The target is the bifunctional adenosylcobinamide kinase/adenosylcobinamide-phosphate guanylyltransferase of Lachnoclostridium edouardi.

Target sequence: MMIFIVGGAWQGKRKFAESLLLETTGEIVDHFHLYVKEQVHLIFNKENRESLLEQVKVQISCKIENITRNNPPAIVIMDEIGCGIVPVQPEDRIYRDLAGYAGQLLAEKAEIVYRVTAGIGVKIKDAKGENT

Starting binder sequence: QDEEIYYVFLELSPDKEIAYEFYQDYLEMMDLIEQGLLTEKKADDYFDNALNDDDDDDDDDDIEEYKPFFIVMRRVLKREIRRRERHH

Predicted complex (target, then binder):
């Protein structure tokens, strides 16, 4: 079971997640985008980067699958990366792409997705409520 | 307000990526105001946390550098909230 919370930096995602714990059980997995960033950094200067990049995608997918089996359920928090400006540095572009990949998987696998802006959480997916 | 707020953000930071990110945040907050979801109280609570020692400071970013953006956004957004309360 997994709840996914996404939004820009400094939008109050952590406080929103903590407010959910007042009414539900769960464990917070914060800063998922930084896990992705670290994986990209570890492989960026390697000679076989293209092959390692596919392995990083598999690693991300496996990590998300393991989180979906969490007990108590996980509340996963990630910054939305890639706000329309293409980064100059190649490593940052790869990071943006993989963070987007991770965000899509998290949104697909989560039962509930919140987008948080200015401390306001808007439910954008609810599998039980047909994503109302 | 005459909101080329993006150009105000560019004056606060010559880095176009930073100014553009804050502009996108502003647009999202304006949308929440139009939906009635971001009230004056909620905006005050948010900006108080962002400007007054909020504990998200371990994310590699120096919040002090970006405080001018939050100050501008708070002023503009609260003015818009109050304007909508006076209009139908």
């Amino acid at each position: 079971m997994m709840i996914f919370i996404v939004g820009g930096a400094w939008q109050g995602k952590r406080k929103f997640a903590e407010s959910l714990l007042l009414e539900t059980t769960g464990e917070i997995v914060d800063h998922f985008h930084l896990y992705v960033k670290e994986q990209v950094h570890l492989i960026f200067n390697k000679e076989n980067r293209e092959s390692l990049l596919e392995q990083v995608k598999v690693q991300i997918s496996c990590k998300i699958e393991n989180i979906t089996r969490n007990n108590p359920p996980a509340i996963v928090i990630m910054d939305e990366i890639g706000c329309g400006i293409v980064p100059v540095q190649p490593e940052d572009r790869i990071y943006r792409d993989l963070a987007g990949y991770a965000g899509q998987l998290l949104a697909e696998k989560a039962e509930i997705v919140y987008r948080v802006t200015a401390g306001i959480g808007v439910k954008i997916k609810d599998a039980k409520g047909e994503n109302t | 307000q005459d909101e080329e707020i993006y150009y105000v953000f560019l004056e606060l930071s010559p880095d176009k990526e930073i100014a553009y990110e804050f502009y996108q945040d502003y647009l999202e907050m304006m949308d929440l105001i139009e939906q009635g979801l971001l009230t004056e109280k909620k905006a005050d609570d948010y900006f108080d946390n962002a400007l007054n020692d909020d504990d998200d400071d371990d994310d590699d970013d120096d919040i002090e550098e970006y405080k001018p953006f939050f100050i501008v956004m708070r002023r503009v957004l609260k003015r818009e909230i109050r304007r909508r309360e006076r209009h139908h």

All structures and binding effects here are model predictions, and experiments might show something different.

## Mutant 1

Q: Binder Phe22, in helix 2, has no steady target contact, while loop residue Leu38 rests on target Ala118 and Ile120. What does F22W/L38F do?

A: The score is about the same, so the starting binder remains the parent sequence. Trp22 stays off the target and Phe38 keeps both contacts, suggesting room for a ring on this nonpolar patch.

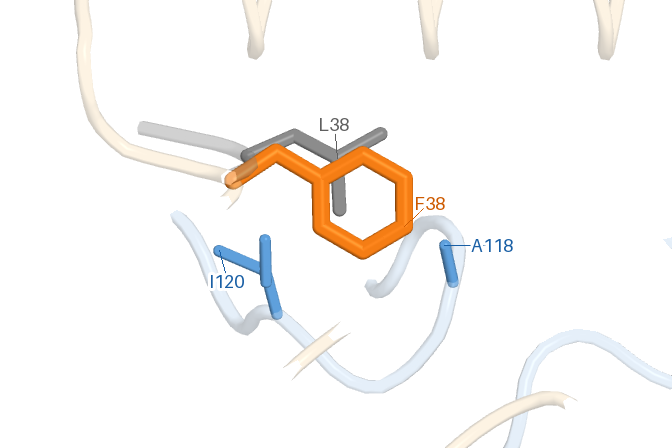
L38F beside target Ala118 and Ile120, with the old side chain gray, the new one orange and target residues blue. These views use one predicted model apiece and draw its polar contacts as dashes; the text goes by what most predictions agree on, which may be fewer bonds.

## Mutant 2

Q: Binder Tyr46, in helix 3, hydrogen-bonds to the target's Trp10 backbone and touches Gln11 and Ala118. Loop residue Asp54 forms a salt bridge with target Lys15. How does Y46H/D54I compare?

A: It scores level with the parent sequence, which stays. His46 retains only the Gln11 and Ala118 contacts, and Ile54 has no steady partner. Neither lost polar bond appears essential.

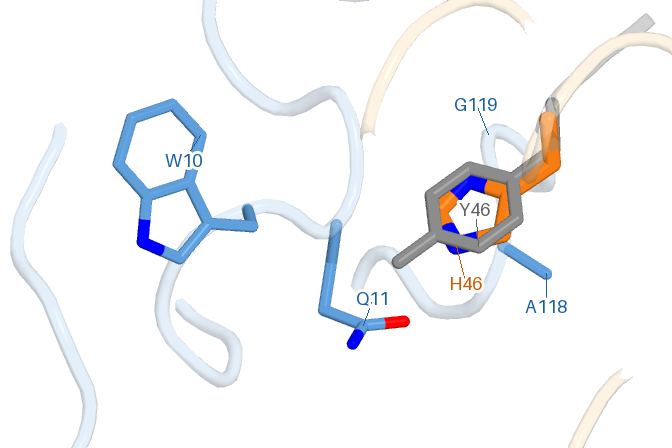
Y46H with target Trp10, Gln11, Ala118 and Gly119.

## Mutant 3

Q: Binder Glu21, in helix 2, lies against target Cys83, and Leu38 against target Ala118 and Ile120. What follows from E21G/L38M?

A: The mutant is far inferior by the score and is dropped. It cannot be placed reliably on the target. Glycine removes a side chain and may loosen the helix, but the substitutions cannot be judged separately.

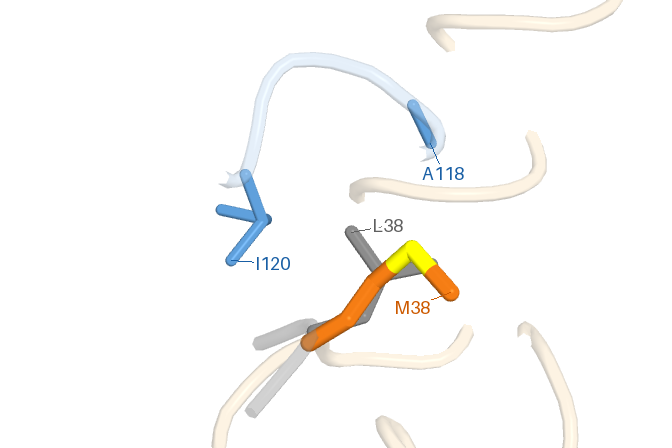
L38M with target Ala118 and Ile120.

## Mutant 4

Q: Binder Gln24, in helix 2, grazes target Cys83, and loop residue Asp61 touches target Trp10. How does Q24R/D61K fare?

A: Far superior by the score, it becomes the parent sequence. Arg24 forms a salt bridge with target Glu80 and leans on Cys83. Lys61 meets target Ala9 and Trp10, and binder Tyr46 adds a Trp10 contact and a hydrogen bond to Gln11. Charge pairing and better cover of the tryptophan could both contribute.

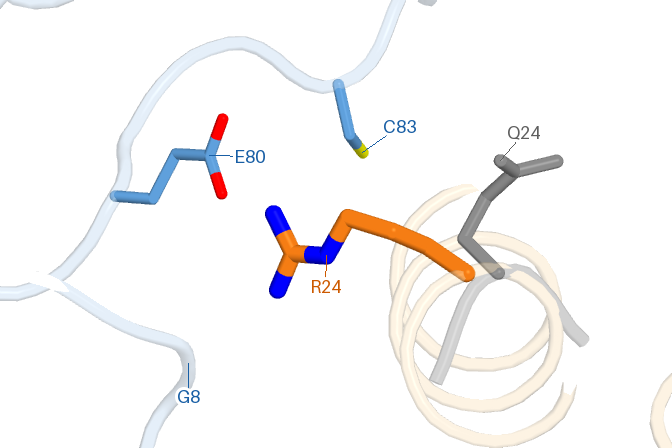
Q24R with target Gly8, Glu80 and Cys83.

## Mutant 5

Q: Binder Glu28, in helix 2, bonds with target Arg115 and Thr117 but sits near the like-charged Glu80. Tyr46 hydrogen-bonds to target Trp10 and Gln11. What comes of E28M/Y46F?

A: The score hardly moves, and the parent sequence stands. Met28 lies against Arg115 and Thr117, and Phe46 against Gln11 and Ala118. Nonpolar contact and relief of repulsion may offset the lost polar bonds.

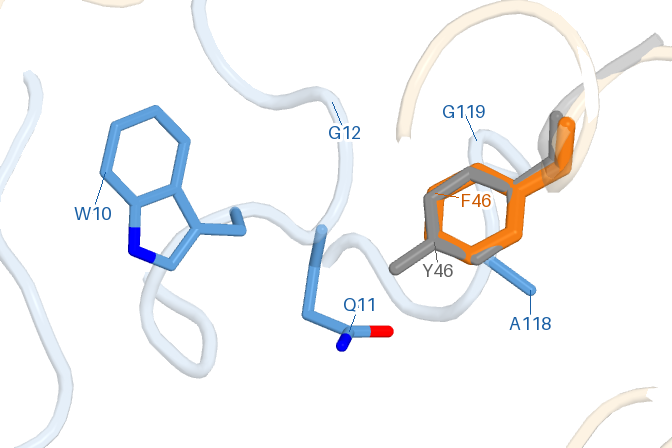
Y46F with target Trp10, Gln11, Gly12, Ala118 and Gly119.

## Mutant 6

Q: Binder Leu32, in helix 2, covers target Thr117 and Ile120, while loop residue Leu37 just brushes Ile120. What is the effect of L32M/L37W?

A: The score rates it far inferior, so it is discarded. Met32 keeps both partners and Trp37 reaches target Val122. Binder Arg24 now approaches the like-charged target Arg115, though the contacts hardly explain so large a decline.

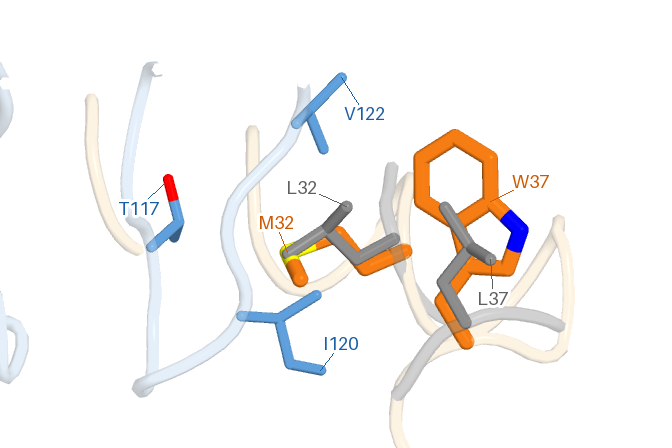
L32M/L37W with target Thr117, Ile120 and Val122.

## Mutant 7

Q: Binder Met29, in helix 2, touches target Ala118, and Phe70, in helix 4, meets target Trp10. Where does M29H/F70M rank?

A: It is far inferior by the score and goes no further. No dependable binding arrangement emerges. A polar histidine may suit Ala118 poorly, or Trp10 may need its aromatic neighbor.

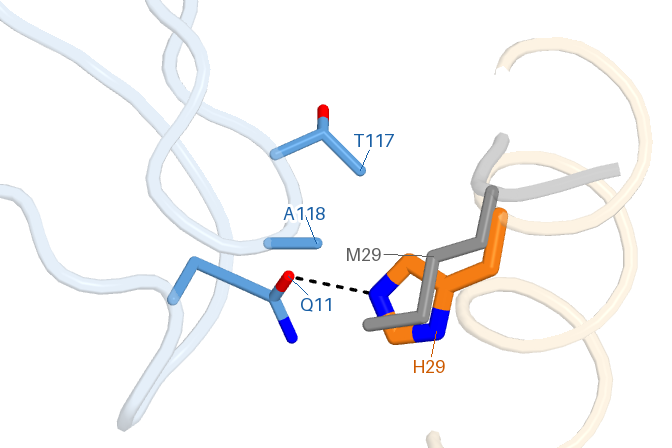
M29H with target Gln11, Thr117 and Ala118.

## Mutant 8

Q: Binder Lys42, in helix 3, only skims target Ile120, as loop residue Asp55 does target His31. What happens when K42E/D55R reverses both charges?

A: The result is inferior by the score and is set aside. Glu42 has no steady contact, Arg55 grazes target Lys15 and Glu18, and binder Glu28 loses its hydrogen bond to Thr117. Neither new charge finds a firm partner, which may be part of the reason.

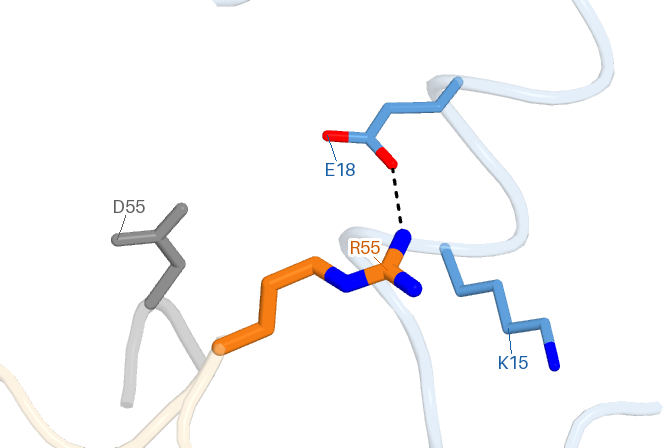
D55R with target Lys15 and Glu18.

## Mutant 9

Q: Binder Leu32 sits on target Thr117 and Ile120, and loop residue Asp57 touches target Trp10. How does L32I/D57F perform?

A: By the score it is inferior, leaving the parent sequence in place. Ile32 keeps its contacts, but Phe57 leaves Trp10 and its backbone hydrogen-bonds to target His31. Binder Glu28 and Tyr46 lose hydrogen bonds to Thr117 and Gln11. A loop shift or isoleucine's poorer fit in a helix could be responsible.

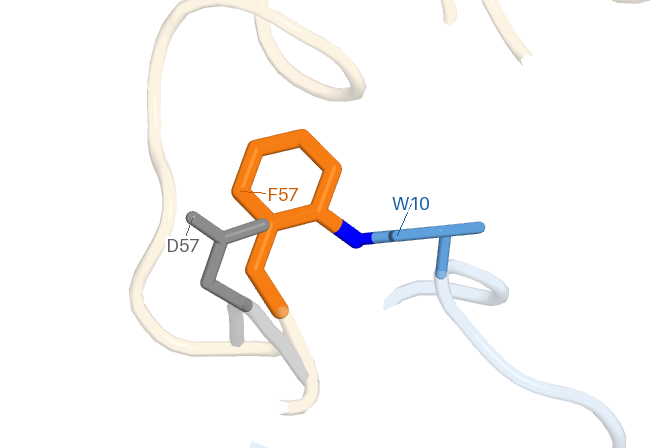
D57F with target Trp10.

## Mutant 10

Q: Binder Ala50, in helix 3, is at the fringe of target Trp10, while Ile63, in helix 4, presses against it. What does A50W/I63H bring?

A: An inferior score, so neither substitution is kept. Trp50 reaches Trp10, but His63 has no steady contact, and binder Tyr46 and Lys61 stop resting against that residue. One large ring apparently does not compensate for several lost neighbors.

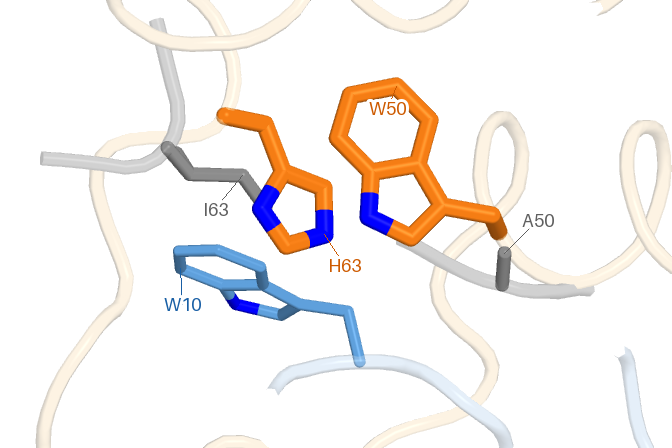
A50W/I63H around target Trp10.

## Mutant 11

Q: Binder Glu28 pairs with target Arg115 and hydrogen-bonds to Thr117, close to acidic Glu80. Asp55 lightly touches target His31. How does E28S/D55N compare?

A: This mutant is superior by the score and is the new parent sequence. Ser28 hydrogen-bonds to Arg115 and touches Thr117, while Asn55 settles against target Arg14. Removing the charge near Glu80 may help, but mutant 5 did that without a net gain, so it is probably not the whole explanation.

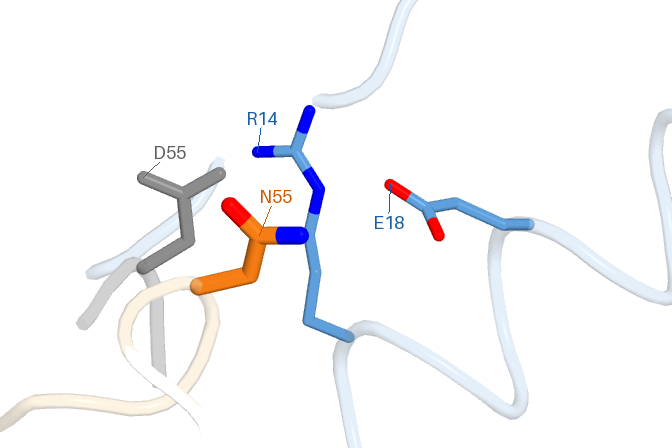
D55N with target Arg14 and Glu18.

## Mutant 12

Q: In the binder's acidic loop, Asp56 hydrogen-bonds to the backbone of target Gln11 and Gly12. Asp58 hydrogen-bonds to target His33, near the like-charged Asp79. What does D56H/D58Y do?

A: It proves inferior by the score and is not retained. Tyr58 finds target Ala9 and Trp10, but His56 has no steady partner. Binder Lys61 loses Ala9 and Trp10, and Asp60 its salt bridge to target Lys37, suggesting a costly loop rearrangement.

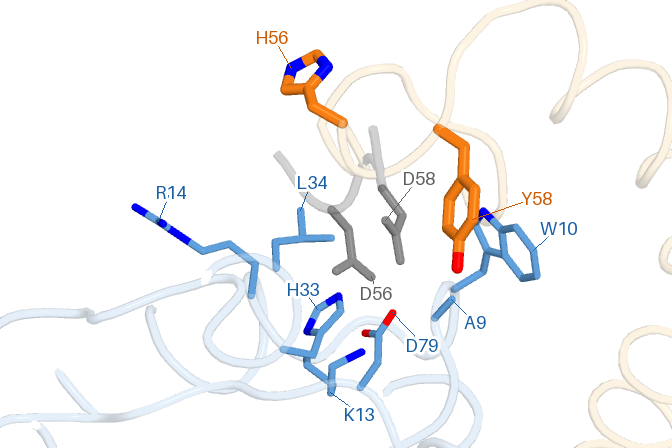
D56H/D58Y with target Ala9, Trp10, Lys13, Arg14, His33, Leu34 and Asp79.

## Mutant 13

Q: Binder Arg24 now lies against target Glu80 and hydrogen-bonds to its backbone, with Arg115 nearby. Lys61 touches target Ala9 and Trp10. What results from R24Q/K61E?

A: The score marks it far inferior, and the parent sequence is unchanged. Neither Gln24 nor Glu61 holds a steady contact, and the bridge from binder Asp60 to target Lys37 disappears. Together with mutant 4, this supports the basic pair without showing which member matters more.

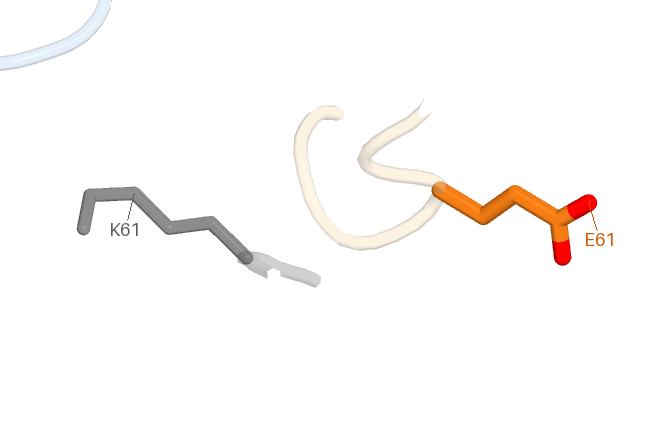
K61E, with the old binder laid onto the new pose and no target residue close enough to draw.

## Mutant 14

Q: Binder Ser28 hydrogen-bonds to target Arg115 and touches Thr117, while Ala50 makes only glancing contact with target Trp10. How does S28L/A50V fare?

A: Its score is superior, and it takes over as the parent sequence. Leu28 nestles against Arg115 and Thr117, and Val50 still only grazes Trp10. Leucine may fit the nonpolar parts of those target side chains well, though an indirect contribution from valine is possible.

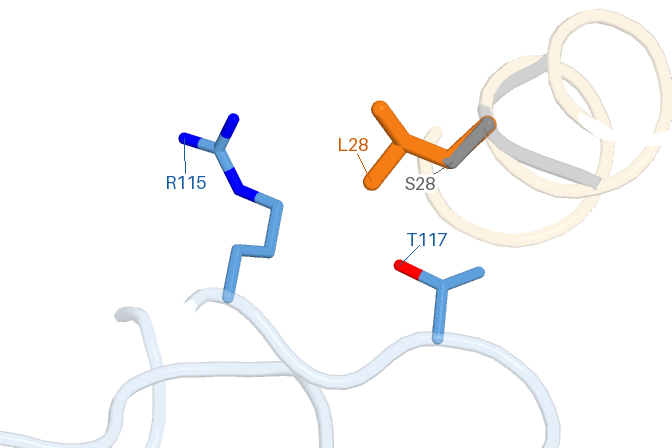
S28L with target Arg115 and Thr117.

## Mutant 15

Q: Binder Glu17, in helix 2, brushes target Ile85 and Pro87, and Asp58 lies near the like-charged target Asp79. What is the effect of E17Q/D58A?

A: The score is essentially unchanged, so the parent sequence is kept. Gln17 remains peripheral, and the Ala58 backbone hydrogen-bonds to target His31. The repulsion at Asp79 seems to cost little.

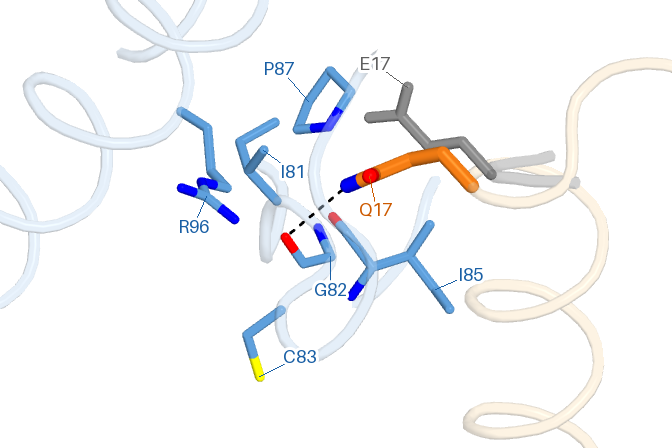
E17Q with target Ile81, Gly82, Cys83, Ile85, Pro87 and Arg96.

## Mutant 16

Q: Binder Asp45, in helix 3, has no steady target partner, whereas Ile63 lies against target Trp10. Where does D45A/I63L rank?

A: It is comparable by the score and is not adopted. Ala45 stays clear of the target and Leu63 keeps the Trp10 contact, so either branched nonpolar side chain seems to serve.

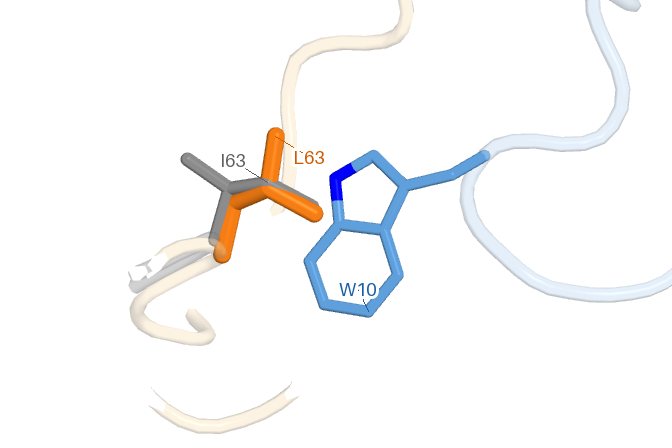
I63L with target Trp10.

## Mutant 17

Q: Binder Leu28 spans target Arg115 and Thr117, and Phe70 adjoins target Trp10. What comes of L28T/F70W?

A: The mutant is inferior by the score, and the parent sequence remains. Trp70 still meets Trp10, but Thr28 reaches only Thr117, and binder Leu38 loses target Ile120. Glutamate, methionine, serine and leucine all engaged Arg115, so losing it may matter, as may the larger ring.

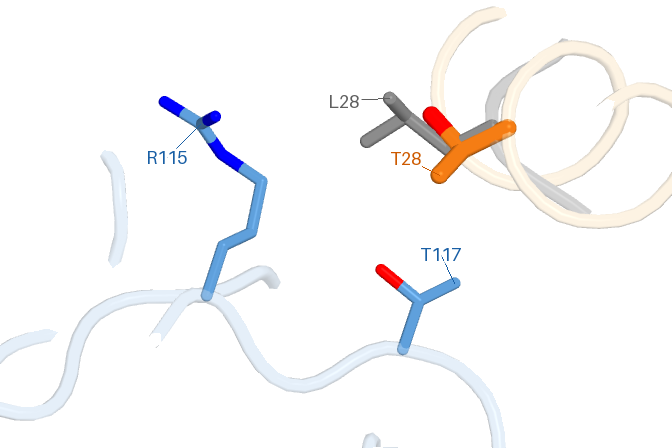
L28T with target Arg115 and Thr117.

## Mutant 18

Q: Binder Glu21 rests on target Cys83, and Leu38 on target Ala118 and Ile120. What happens when E21D/L38A shortens both?

A: Far inferior by the score, it is dropped. Asp21 has no steady contact and Ala38 scarcely reaches Ile120. Lost reach is a plausible cause, but as in mutant 3, both positions change together.

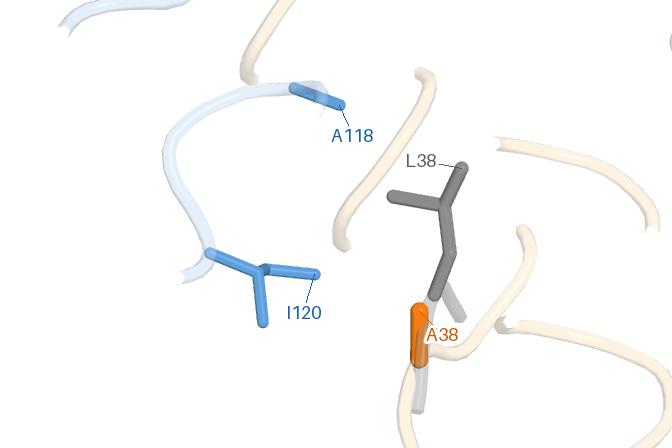
L38A with target Ala118 and Ile120.

## What the target wants

The best design is mutant 14, which carries Q24R/E28L/A50V/D55N/D61K and is far superior to the starting binder by the score.

Final sequence: QDEEIYYVFLELSPDKEIAYEFYRDYLLMMDLIEQGLLTEKKADDYFDNVLNDDNDDDDDKDIEEYKPFFIVMRRVLKREIRRRERHH

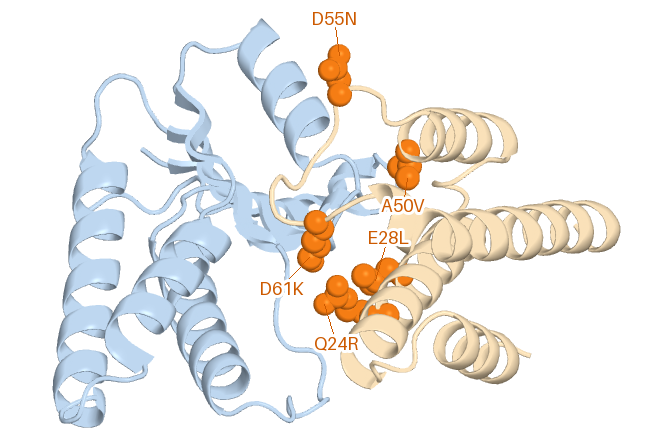
The whole final complex, with the target pale blue, the binder pale orange and side chains that differ from the start as orange spheres.

The predictions favor surrounding target Trp10 with several side chains: binder Lys61, a branched nonpolar residue at 63, and the aromatic Tyr66 and Phe70. Nearby, position 46 accepts tyrosine, phenylalanine or histidine against target Gln11 and Ala118.

They also favor nonpolar cover from target Arg115 to Ile120, supplied by binder Leu28, Met29, Leu32 and leucine or phenylalanine at 38. Binder Arg24 suits target Glu80, while Tyr20 and Glu21 reach target Cys83. In the binder's loop, Asp57 and Asp60 form modelled salt bridges with target Lys13 and Lys37.

The predictions argue against giving up the Arg24 and Lys61 pair, shortening positions 21 and 38 together, placing histidine at 29 or 63, replacing Leu32, or putting bulky residues at 37 or 55 to 58. Because every mutant carries two substitutions, these preferences for individual positions remain inferences.